The target is a muconolactone isomerase domain-containing protein from Actinomycetes.

Target sequence: MPTFMVIATFDPETDLPQMKSVIAEEVAQVKVLQGEGRLTSLHISSARGTVFLGILAEDAAEAQATVQTLPMAKWWAIDVYPTDQPPA

Starting antibody Fv, with heavy (HC) and light (LC) chains each numbered sequentially: VH: QVQLVESGGGLVKPGGSLRLSCAASGFTFSSYFMTWIRQAPGQGLEWVSYINQGGSTIYYADSVKGRFTISRDNAKNSLFLQMNSLRVEDTAVYYCARQFTSNSFRVWGQGTTVTVSS VL: DIQMTQSPSSLSASVGDRVTITCRASQSIVHNLNWYQQKPGKAPKLLIYAANLLQSGVPSRFSGSGSGTDFTLTISSLQPEDFATYYCQQSFLNASITFGQGTRLEIK

Folding the sequences together gives this model.
């Protein structure tokens, strides 16, 4: 099953109070996806308003659908990159 | 003022080509995904293509794949749509739009009209 | 592609009426549904994003609800300036963005 790199950028016009109101649900859903083995890595660049998510999925559509289960995805512009293992 | 202005529309025969331009001002153009959406006369809205901030990710509607090419020049704050092998069904007003959160489109240009007829 | 079906195709209503317009997706799009208003000769205007989030500067008489496959746009008290065509648009997957066919609202 391939890994996708999902790059999620917060829109500069994000309604911060409303986005912050879902932080607890976001944390809970992150733990669900990690426990299912679907979310393999998570990195946040606060300075750039960007989240990097490693997603295990069969294709790009499933990778995007997985990220869409996160409450904060309502405020993201989402880009999905297929990835390969480097040559041995 | 945030503004998008389309140009390059016109009358063209089937099989011909046109290049649409969209000039952006009032925002950091390179920070946004950009989109083309069209509307045939008396019809609804149809998504055509989008391009991410740097041009590394591009998608097309099936109806235009292989015929249309989206591109951007971030130094000139400009979005483009190269339309080749035009068909009568490509007749529409073409809008450029700035993508917003949740793949919504908040900022739209006024549109430029493309008419494809014999 | 995910098909979006709006109902009704058109309707007439009086100032002050409560109006509802529905949008159905051919498969679950969770909350990835946006609503637009388009007046004749103008570009569309975003009203609602992510099913129920009101876009800045849009009057509070507009609201959105629903998730999964069934979505509703409500105008709680119709105003004369609300004469327009309304579109829903799904954005669940980047490679497949589609609009509903539109609902024409006429003010009687």
């Amino acid at each position: 099953m391939p890994t996708f790199m999902v790059i999620a950028t917060f829109d500069p016009e994000t309604d911060l109070p409303q986005m912050k109101s879902v932080i607890a649900e976001e944390v809970a859903q992150v733990k669900v996806l990690q426990g299912e083995g679907r979310l393999t890595s998570l990195h946040i660049s606060s300075a750039r308003g960007t989240v990097f998510l490693g997603i295990l999925a069969e294709d790009a559509a499933e990778a995007q659908a997985t990220v869409q289960t996160l409450p904060m995805a309502k405020w993201w512009a989402i880009d999905v990159y297929p990835t390969d293992q480097p040559p041995a | 003022q945030v503004q998008l202005v389309e140009s390059g529309g016109g009358l063209v025969k089937p099989g011909g080509s046109l290049r649409l331009s969209c000039a952006a001002s009032g925002f950091t153009f390179s920070s946004y995904f950009m989109t083309w959406i069209r509307q045939a006369p008396g019809q609804g809205l149809e998504w055509v293509s989008y391009i991410n901030q740097g041009g590394s990710t591009i998608y097309y509607a099936d109806s235009v794949k292989g015929r249309f090419t989206i591109s951007r020049d971030n130094a000139k704050n400009s979005l483009f749509l190269q339309m080749n092998s035009l068909r009568v069904e490509d007749t529409a007003v073409y809008y450029c739009a700035r993508q917003f959160t949740s793949n919504s489109f908040r900022v739209w240009g006024q549109g430029t009209t493309v008419t494809v007829s014999s | 592609d995910i098909q979006m079906t709006q109902s009704p195709s058109s309707l007439s209503a009086s100032v002050g009426d409560r109006v509802t317009i529905t949008c159905r997706a051919s498969q679950s799009i969770v909350h990835n549904l946006n609503w637009y208003q388009q007046k004749p000769g103008k570009a569309p205007k975003l009203l609602i994003y992510a099913a129920n989030l009101l876009q800045s500067g849009v009057p509070s008489r507009f609201s959105g609800s629903g998730s999964g496959t069934d979505f509703t746009l409500t105008i709680s008290s119709l105003q004369p300036e609300d004469f327009a065509t309304y579109y829903c648009q799904q954005s669940f997957l980047n490679a497949s963005i589609t609009f509903g066919q539109g609902t024409r609202l006429e003010i009687k």

All structures and binding outcomes described here are computed predictions, not measurements.

## Design 1

Problem: What does LC Y49→L + LC N94→H do to the starting sequence?

Solution: The pair is predicted to be severely damaging. Framework residue LC Y49 only grazes target K74 and W75, whereas LC N94, in CDR-L3, hydrogen bonds to target Q64 and the backbone of I78. After the substitutions, the antibody cannot be placed reliably on the target. Histidine may not reproduce the amide's bonds, or leucine may support the nearby loops less well than tyrosine, but the two effects cannot be separated. The starting sequence remains the parent sequence.

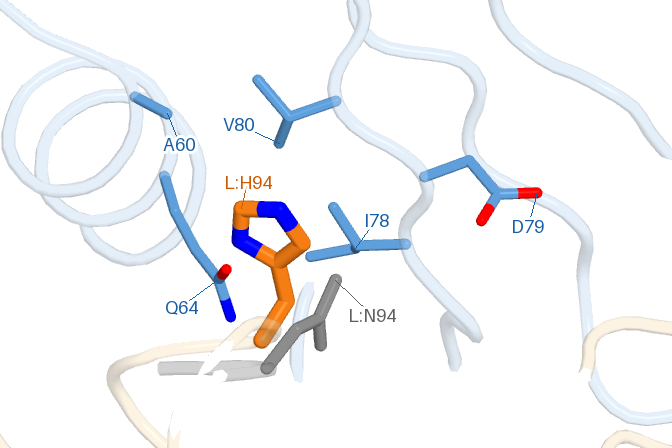
LC N94→H near target A60, Q64 and I78, with the old side chain in gray, the new one in orange and target residues in blue. Throughout, dashed lines are the polar contacts of just the one model drawn; some don't hold up in repeat predictions, and the text doesn't count them.

## Design 2

Problem: How does HC S56→G, in CDR-H2, compare with the parent sequence?

Solution: It is predicted to be tolerated, with essentially no change. The serine hydrogen bonds to target Y81, while glycine makes no lasting contact. That bond therefore seems dispensable, perhaps because water can satisfy the same groups. The substitution is not adopted here.

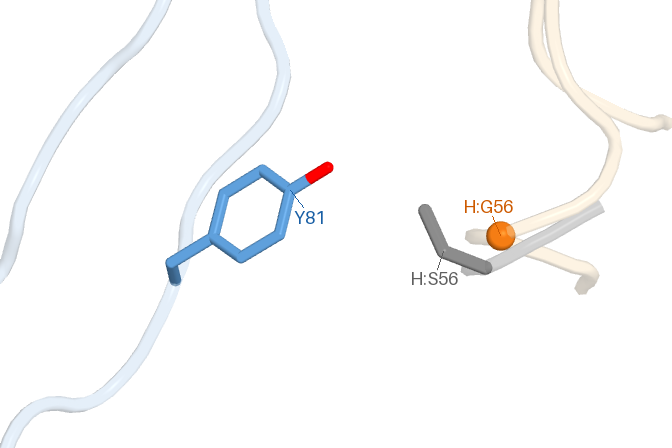
HC S56→G beside target Y81.

## Design 3

Problem: What follows from LC L93→G in CDR-L3?

Solution: This substitution is predicted to be tolerated, leaving the design about level with the parent sequence. Leucine lies against target A61 and Q64 on a helix. Glycine instead hydrogen bonds through its backbone to Q68, which also gains a backbone bond from LC S91 and contact with LC N32. HC F100 reaches target W76 as well. In exchange, LC F92 loses its backbone bond to Q68 and LC N94 its bonds to Q64. The gains and losses appear to cancel, and the parent sequence stays.

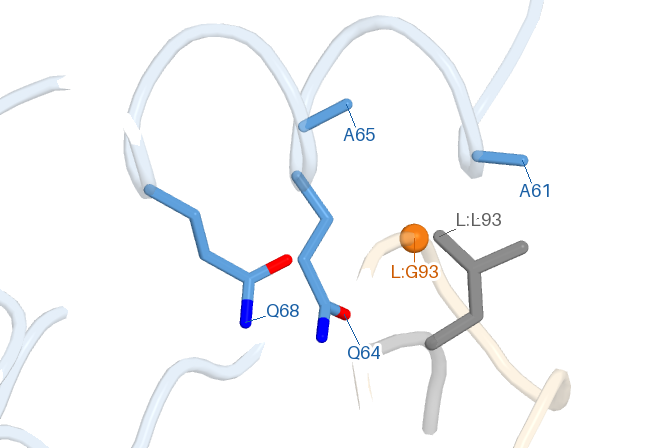
LC L93→G with target A61, Q64, A65 and Q68.

## Design 4

Problem: What is the effect of HC F33→K in CDR-H1?

Solution: The prediction is that lysine is damaging. The phenylalanine rests against D79 on a target strand, and lysine replaces that contact with a salt bridge. HC Y50 also gains a bond to D79, but HC N52 and T57 lose theirs, and HC S56 lets go of target Y81. An opposite charge seems to be poor compensation for disturbing the neutral groups already arranged around this aspartate. HC F33 is retained.

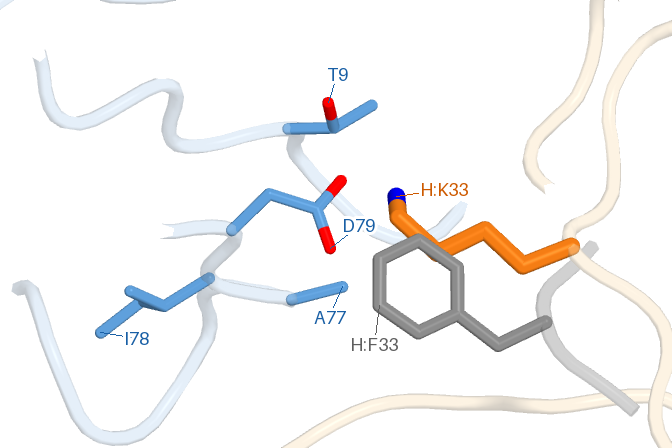
HC F33→K near target A77, I78 and D79.

## Design 5

Problem: How does LC A50→S, in CDR-L2, fare?

Solution: Serine is predicted to be advantageous. Like alanine, it sits against target K74, but it adds a hydrogen bond to that residue's backbone. LC N52 also gains a bond to K74, while HC T57 loses some contact with target D79. A small residue that allows polar contacts around K74 plausibly suits this spot. This design becomes the parent sequence.

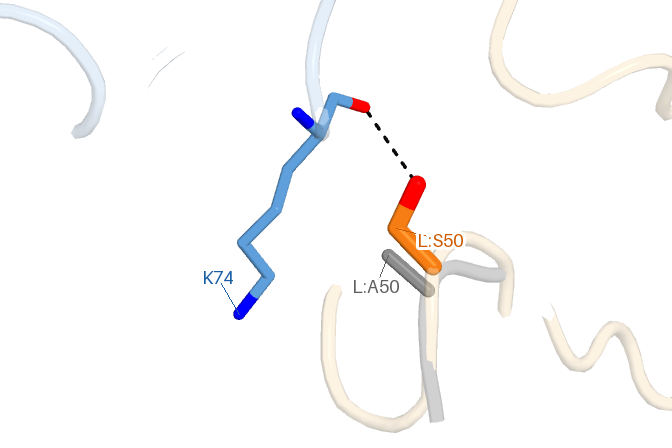
LC A50→S beside target K74.

## Design 6

Problem: What results from HC F100→W + HC S102→Q + LC L53→Q?

Solution: Together they are predicted to be severely damaging. In the parent sequence, HC F100 of CDR-H3 nestles among target T9, F10, D11, P12 and A77. HC S102 pairs backbone to backbone with target W76, and LC L53 of CDR-L2 covers K74 and W75. The variant has no dependable modelled complex. Larger CDR-H3 side chains could crowd the interface, and glutamine removes a hydrophobic surface at LC 53, but no single substitution can be blamed. None is kept.

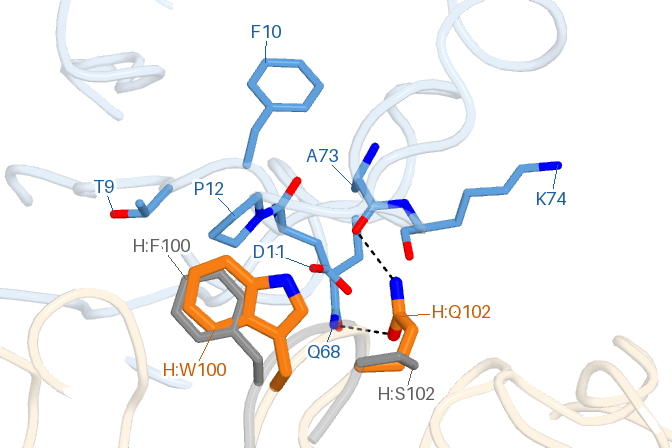
HC F100→W + HC S102→Q with target residues including T9, F10, D11, P12 and K74.

## Design 7

Problem: What happens with LC L53→S alone?

Solution: This too is predicted to be highly damaging. Serine hydrogen bonds to target K74 but gives up leucine's contact with K74 and W75. LC H31 and S50 also lose interactions with K74, and the backbone of HC S102 switches partner from W76 to K74. The tryptophan ring and the lysine's hydrocarbon stem probably need a nonpolar neighbor, which a short hydroxyl side chain cannot provide. The parent sequence keeps its leucine.

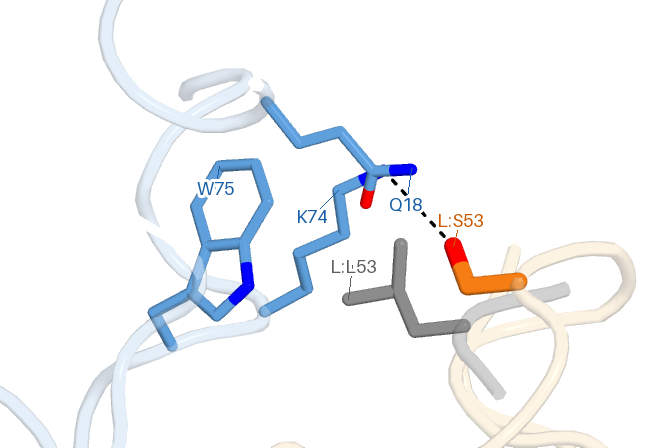
LC L53→S with target Q18, K74 and W75.

## Design 8

Problem: How does HC R106→N + LC L53→W compare?

Solution: Severe damage is predicted, and the pair is discarded. HC R106, in CDR-H3, forms a salt bridge with target D11 in the parent sequence, while LC L53 contacts K74 and W75. No trustworthy binding arrangement emerges for the variant. Asparagine lacks arginine's charge and reach, and tryptophan may be too bulky for the leucine's place. Either or both could be responsible.

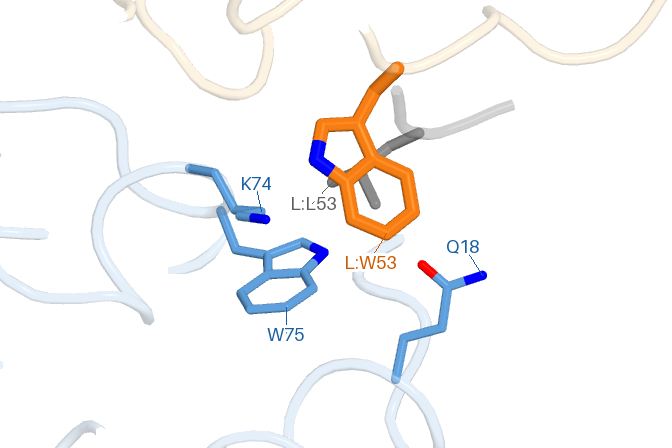
LC L53→W with target Q18, K74 and W75.

## Design 9

Problem: What does HC S56→G + HC T101→S + LC L93→G do?

Solution: The combination is predicted to be advantageous, and it becomes the parent sequence. HC G56 again gives up the bond to target Y81. In CDR-H3, HC S101 keeps threonine's hydrogen bond to target D11 and its contact with W75, but no longer presses against D11. LC G93 trades contact with A61 and Q64 for a backbone bond to Q68. LC S91 and N32 also engage Q68 and LC V30 reaches T69, while LC F92 and N94 lose backbone bonds to the helix.

Each glycine was neutral alone, which hints at a role for HC S101. The background now includes LC S50, however, and the substitutions may cooperate, so this comparison cannot assign the credit.

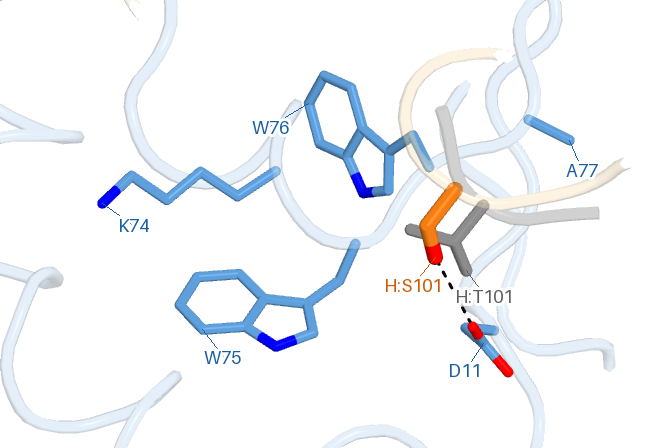
HC T101→S with target D11, K74, W75 and W76.

## Design 10

Problem: What is the consequence of LC G93→Y?

Solution: Tyrosine is predicted to be damaging. It touches target A61, and the backbones of LC F92 and N94 bond to Q64. However, the glycine's bond to Q68 disappears, along with the Q68 contacts of LC S91 and N32 and the T69 contact of LC V30. The side chain seems to draw the loop toward Q64 at the expense of a better fit around Q68. Glycine stays.

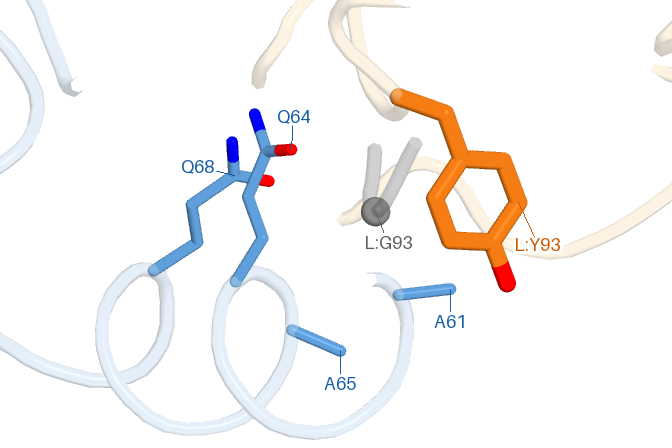
LC G93→Y with target A61, Q64, A65 and Q68.

## Design 11

Problem: How does LC S50→G + LC N94→L perform?

Solution: This pair is predicted to be advantageous. LC G50 bonds to target K74 through its own backbone, replacing serine's side-chain contacts. LC N94 by now only brushes target A60, A61 and Q64, whereas leucine settles against them, a reasonable match for an alanine-rich surface.

The heavy chain adjusts too. HC Y32 bonds to target E13, HC Q53 bonds to T9, and HC F100 reaches W76. HC S101 loses contact with W75, and HC S102 loses its backbone pairing with W76. The benefit cannot be divided between the substitutions, and both enter the parent sequence.

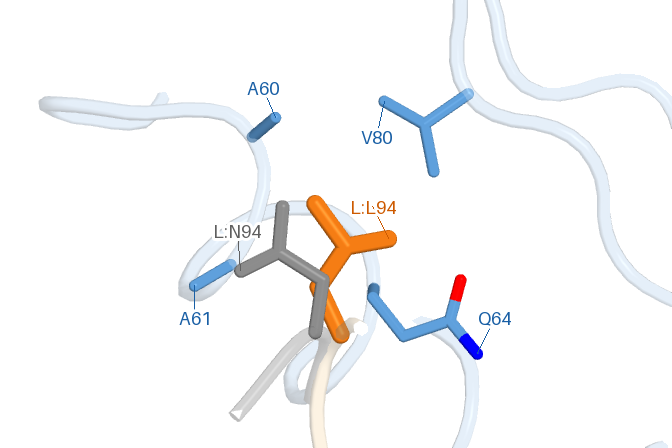
LC N94→L with target A60, A61, Q64 and V80.

## Design 12

Problem: What does the reversion HC S101→T do?

Solution: Restoring threonine is predicted to be damaging. Both residues hydrogen bond to target D11, and threonine adds contact with W75. LC Y49 and L53 now reach target Q18, but LC N52 and L53 lose hold of K74, and LC H31 loses its bond to the backbone of L70. The extra methyl group may nudge the light chain out of position. This isolates a preference for serine in the current background, and serine is kept.

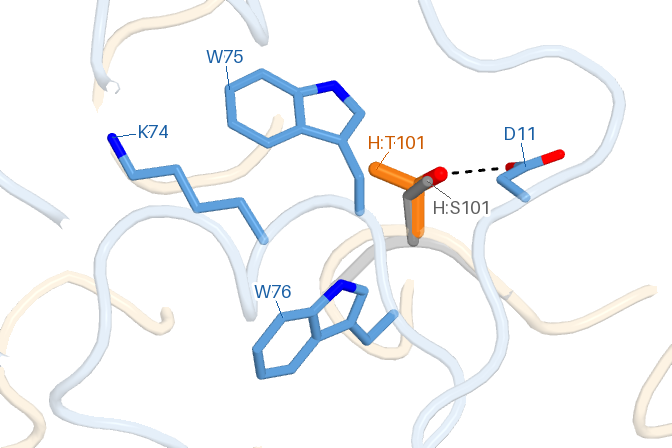
HC S101→T with target D11, K74, W75 and W76.

## Design 13

Problem: And what of the reversion LC G93→L?

Solution: Here leucine is predicted to be severely damaging. It scarcely reaches target Q64, and the position's backbone bond to Q68 is gone. LC N32 and H31 lose bonds to the backbones of Q68 and L70, and HC Q53 loses T9, although HC S102 gains a bond to the K74 backbone. Leucine and glycine were interchangeable in Design 3, so the later substitutions appear to have made the interface depend on glycine. The parent sequence is unchanged.

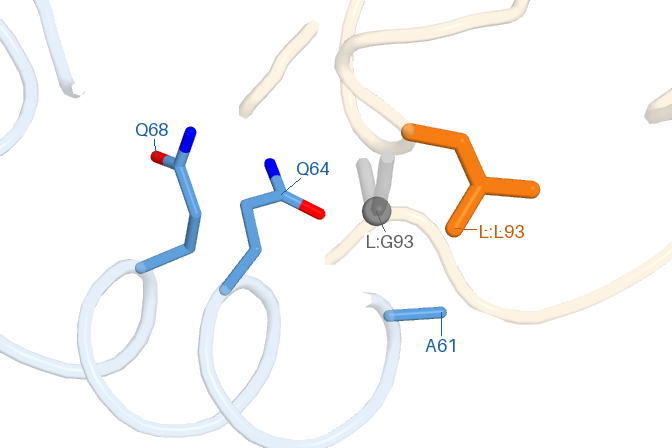
LC G93→L with target A61, Q64 and Q68.

## Design 14

Problem: How does LC L94→A affect the design?

Solution: Alanine is predicted to be tolerated, with no clear gain or loss. It keeps contact with target Q64 but not with A60 or A61, while HC S102 gains a bond to the K74 backbone. Leucine's extra reach thus seems inessential, which cautions against attributing the gain in Design 11 to those contacts. The parent sequence retains leucine.

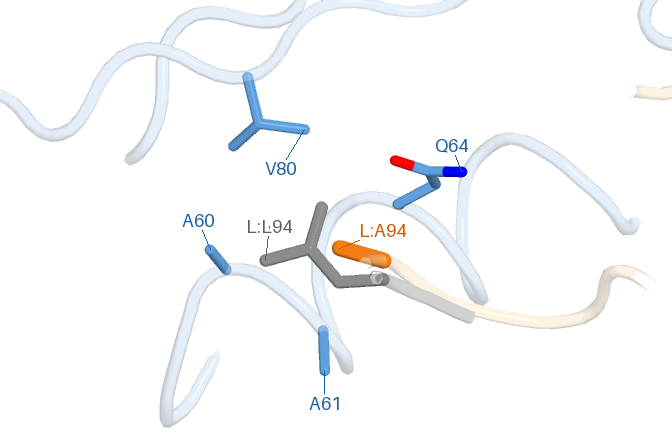
LC L94→A with target A60, A61, Q64 and V80.

## Design 15

Problem: What comes of LC G93→A?

Solution: Even alanine is predicted to be highly damaging. It makes only faint contact with target Q64 and loses the backbone bond to Q68. LC F92 and L94 gain backbone bonds to Q64 and HC S102 bonds to K74, but LC H31, LC N32 and HC Q53 lose the same bonds as in Design 13. Since a methyl group is enough to do this, the loop probably needs either glycine's backbone freedom or its close approach to the helix. Glycine is retained.

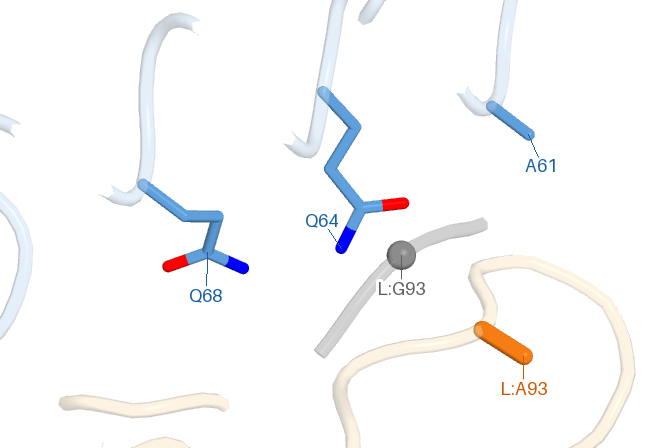
LC G93→A with target A61, Q64 and Q68.

## Design 16

Problem: What is the outcome of HC N52→Y in CDR-H2?

Solution: The substitution is predicted to be damaging and is not adopted. Asparagine hydrogen bonds to target D79, whereas tyrosine merely leans against it. Neighboring HC Q53 loses its bond to T9, and a new bond from LC N32 to Q68 evidently does not compensate. The carboxylate seems better served here by a compact hydrogen-bond donor than by a ring.

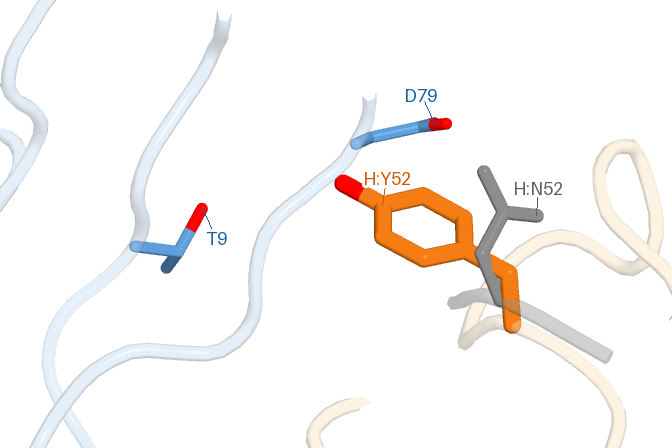
HC N52→Y with target T9 and D79.

## The final design and what the target favors

The best overall is Design 11, which carries HC S56→G + HC T101→S + LC A50→G + LC L93→G + LC N94→L. It is predicted to be strongly advantageous relative to the start, and its interface is modelled with confidence.

Final sequence: VH: QVQLVESGGGLVKPGGSLRLSCAASGFTFSSYFMTWIRQAPGQGLEWVSYINQGGGTIYYADSVKGRFTISRDNAKNSLFLQMNSLRVEDTAVYYCARQFSSNSFRVWGQGTTVTVSS VL: DIQMTQSPSSLSASVGDRVTITCRASQSIVHNLNWYQQKPGKAPKLLIYGANLLQSGVPSRFSGSGSGTDFTLTISSLQPEDFATYYCQQSFGLASITFGQGTRLEIK

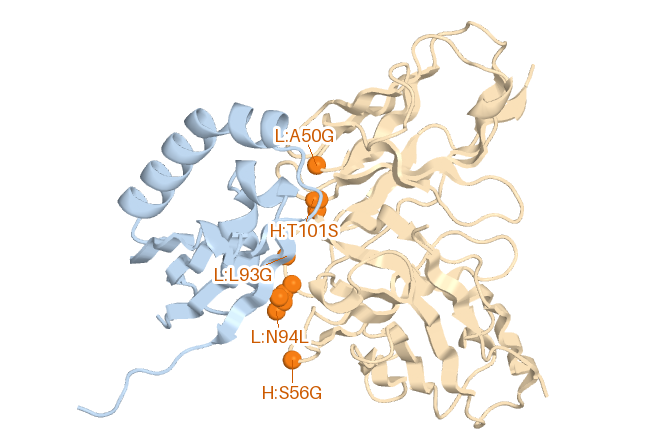
The whole final complex, with the target in pale blue, the binder in pale orange and side chains that differ from the start as orange spheres.

Along the target helix around Q68, the predictions favor a close fit of the light chain, with backbone bonds from LC S91 and G93 and support from LC H31 and N32. Once that fit is established, LC 93 needs glycine. LC 94 accepts leucine or alanine. Around target K74 and W75, they favor hydrophobic leucine at LC 53, a small residue able to hydrogen bond at LC 50, and a polar partner at LC 52.

At target residues T9 to E13, the modelled interface rests on aromatic HC F100, a small hydroxyl at HC 101, and the positive charges of HC R98 and R106 facing the acidic loop, although only HC 101 was varied alone. At target D79, the predictions favor neutral donors at HC N52 and T57, with phenylalanine nearby at HC 33. The bond from HC 56 to Y81 appears optional.

The changes to avoid, according to the predictions, are adding a side chain at LC 93 in the final background, serine at LC 53, threonine at HC 101, lysine at HC 33 and tyrosine at HC 52. A new salt bridge or hydrogen bond is not expected to help when it displaces the contacts around it.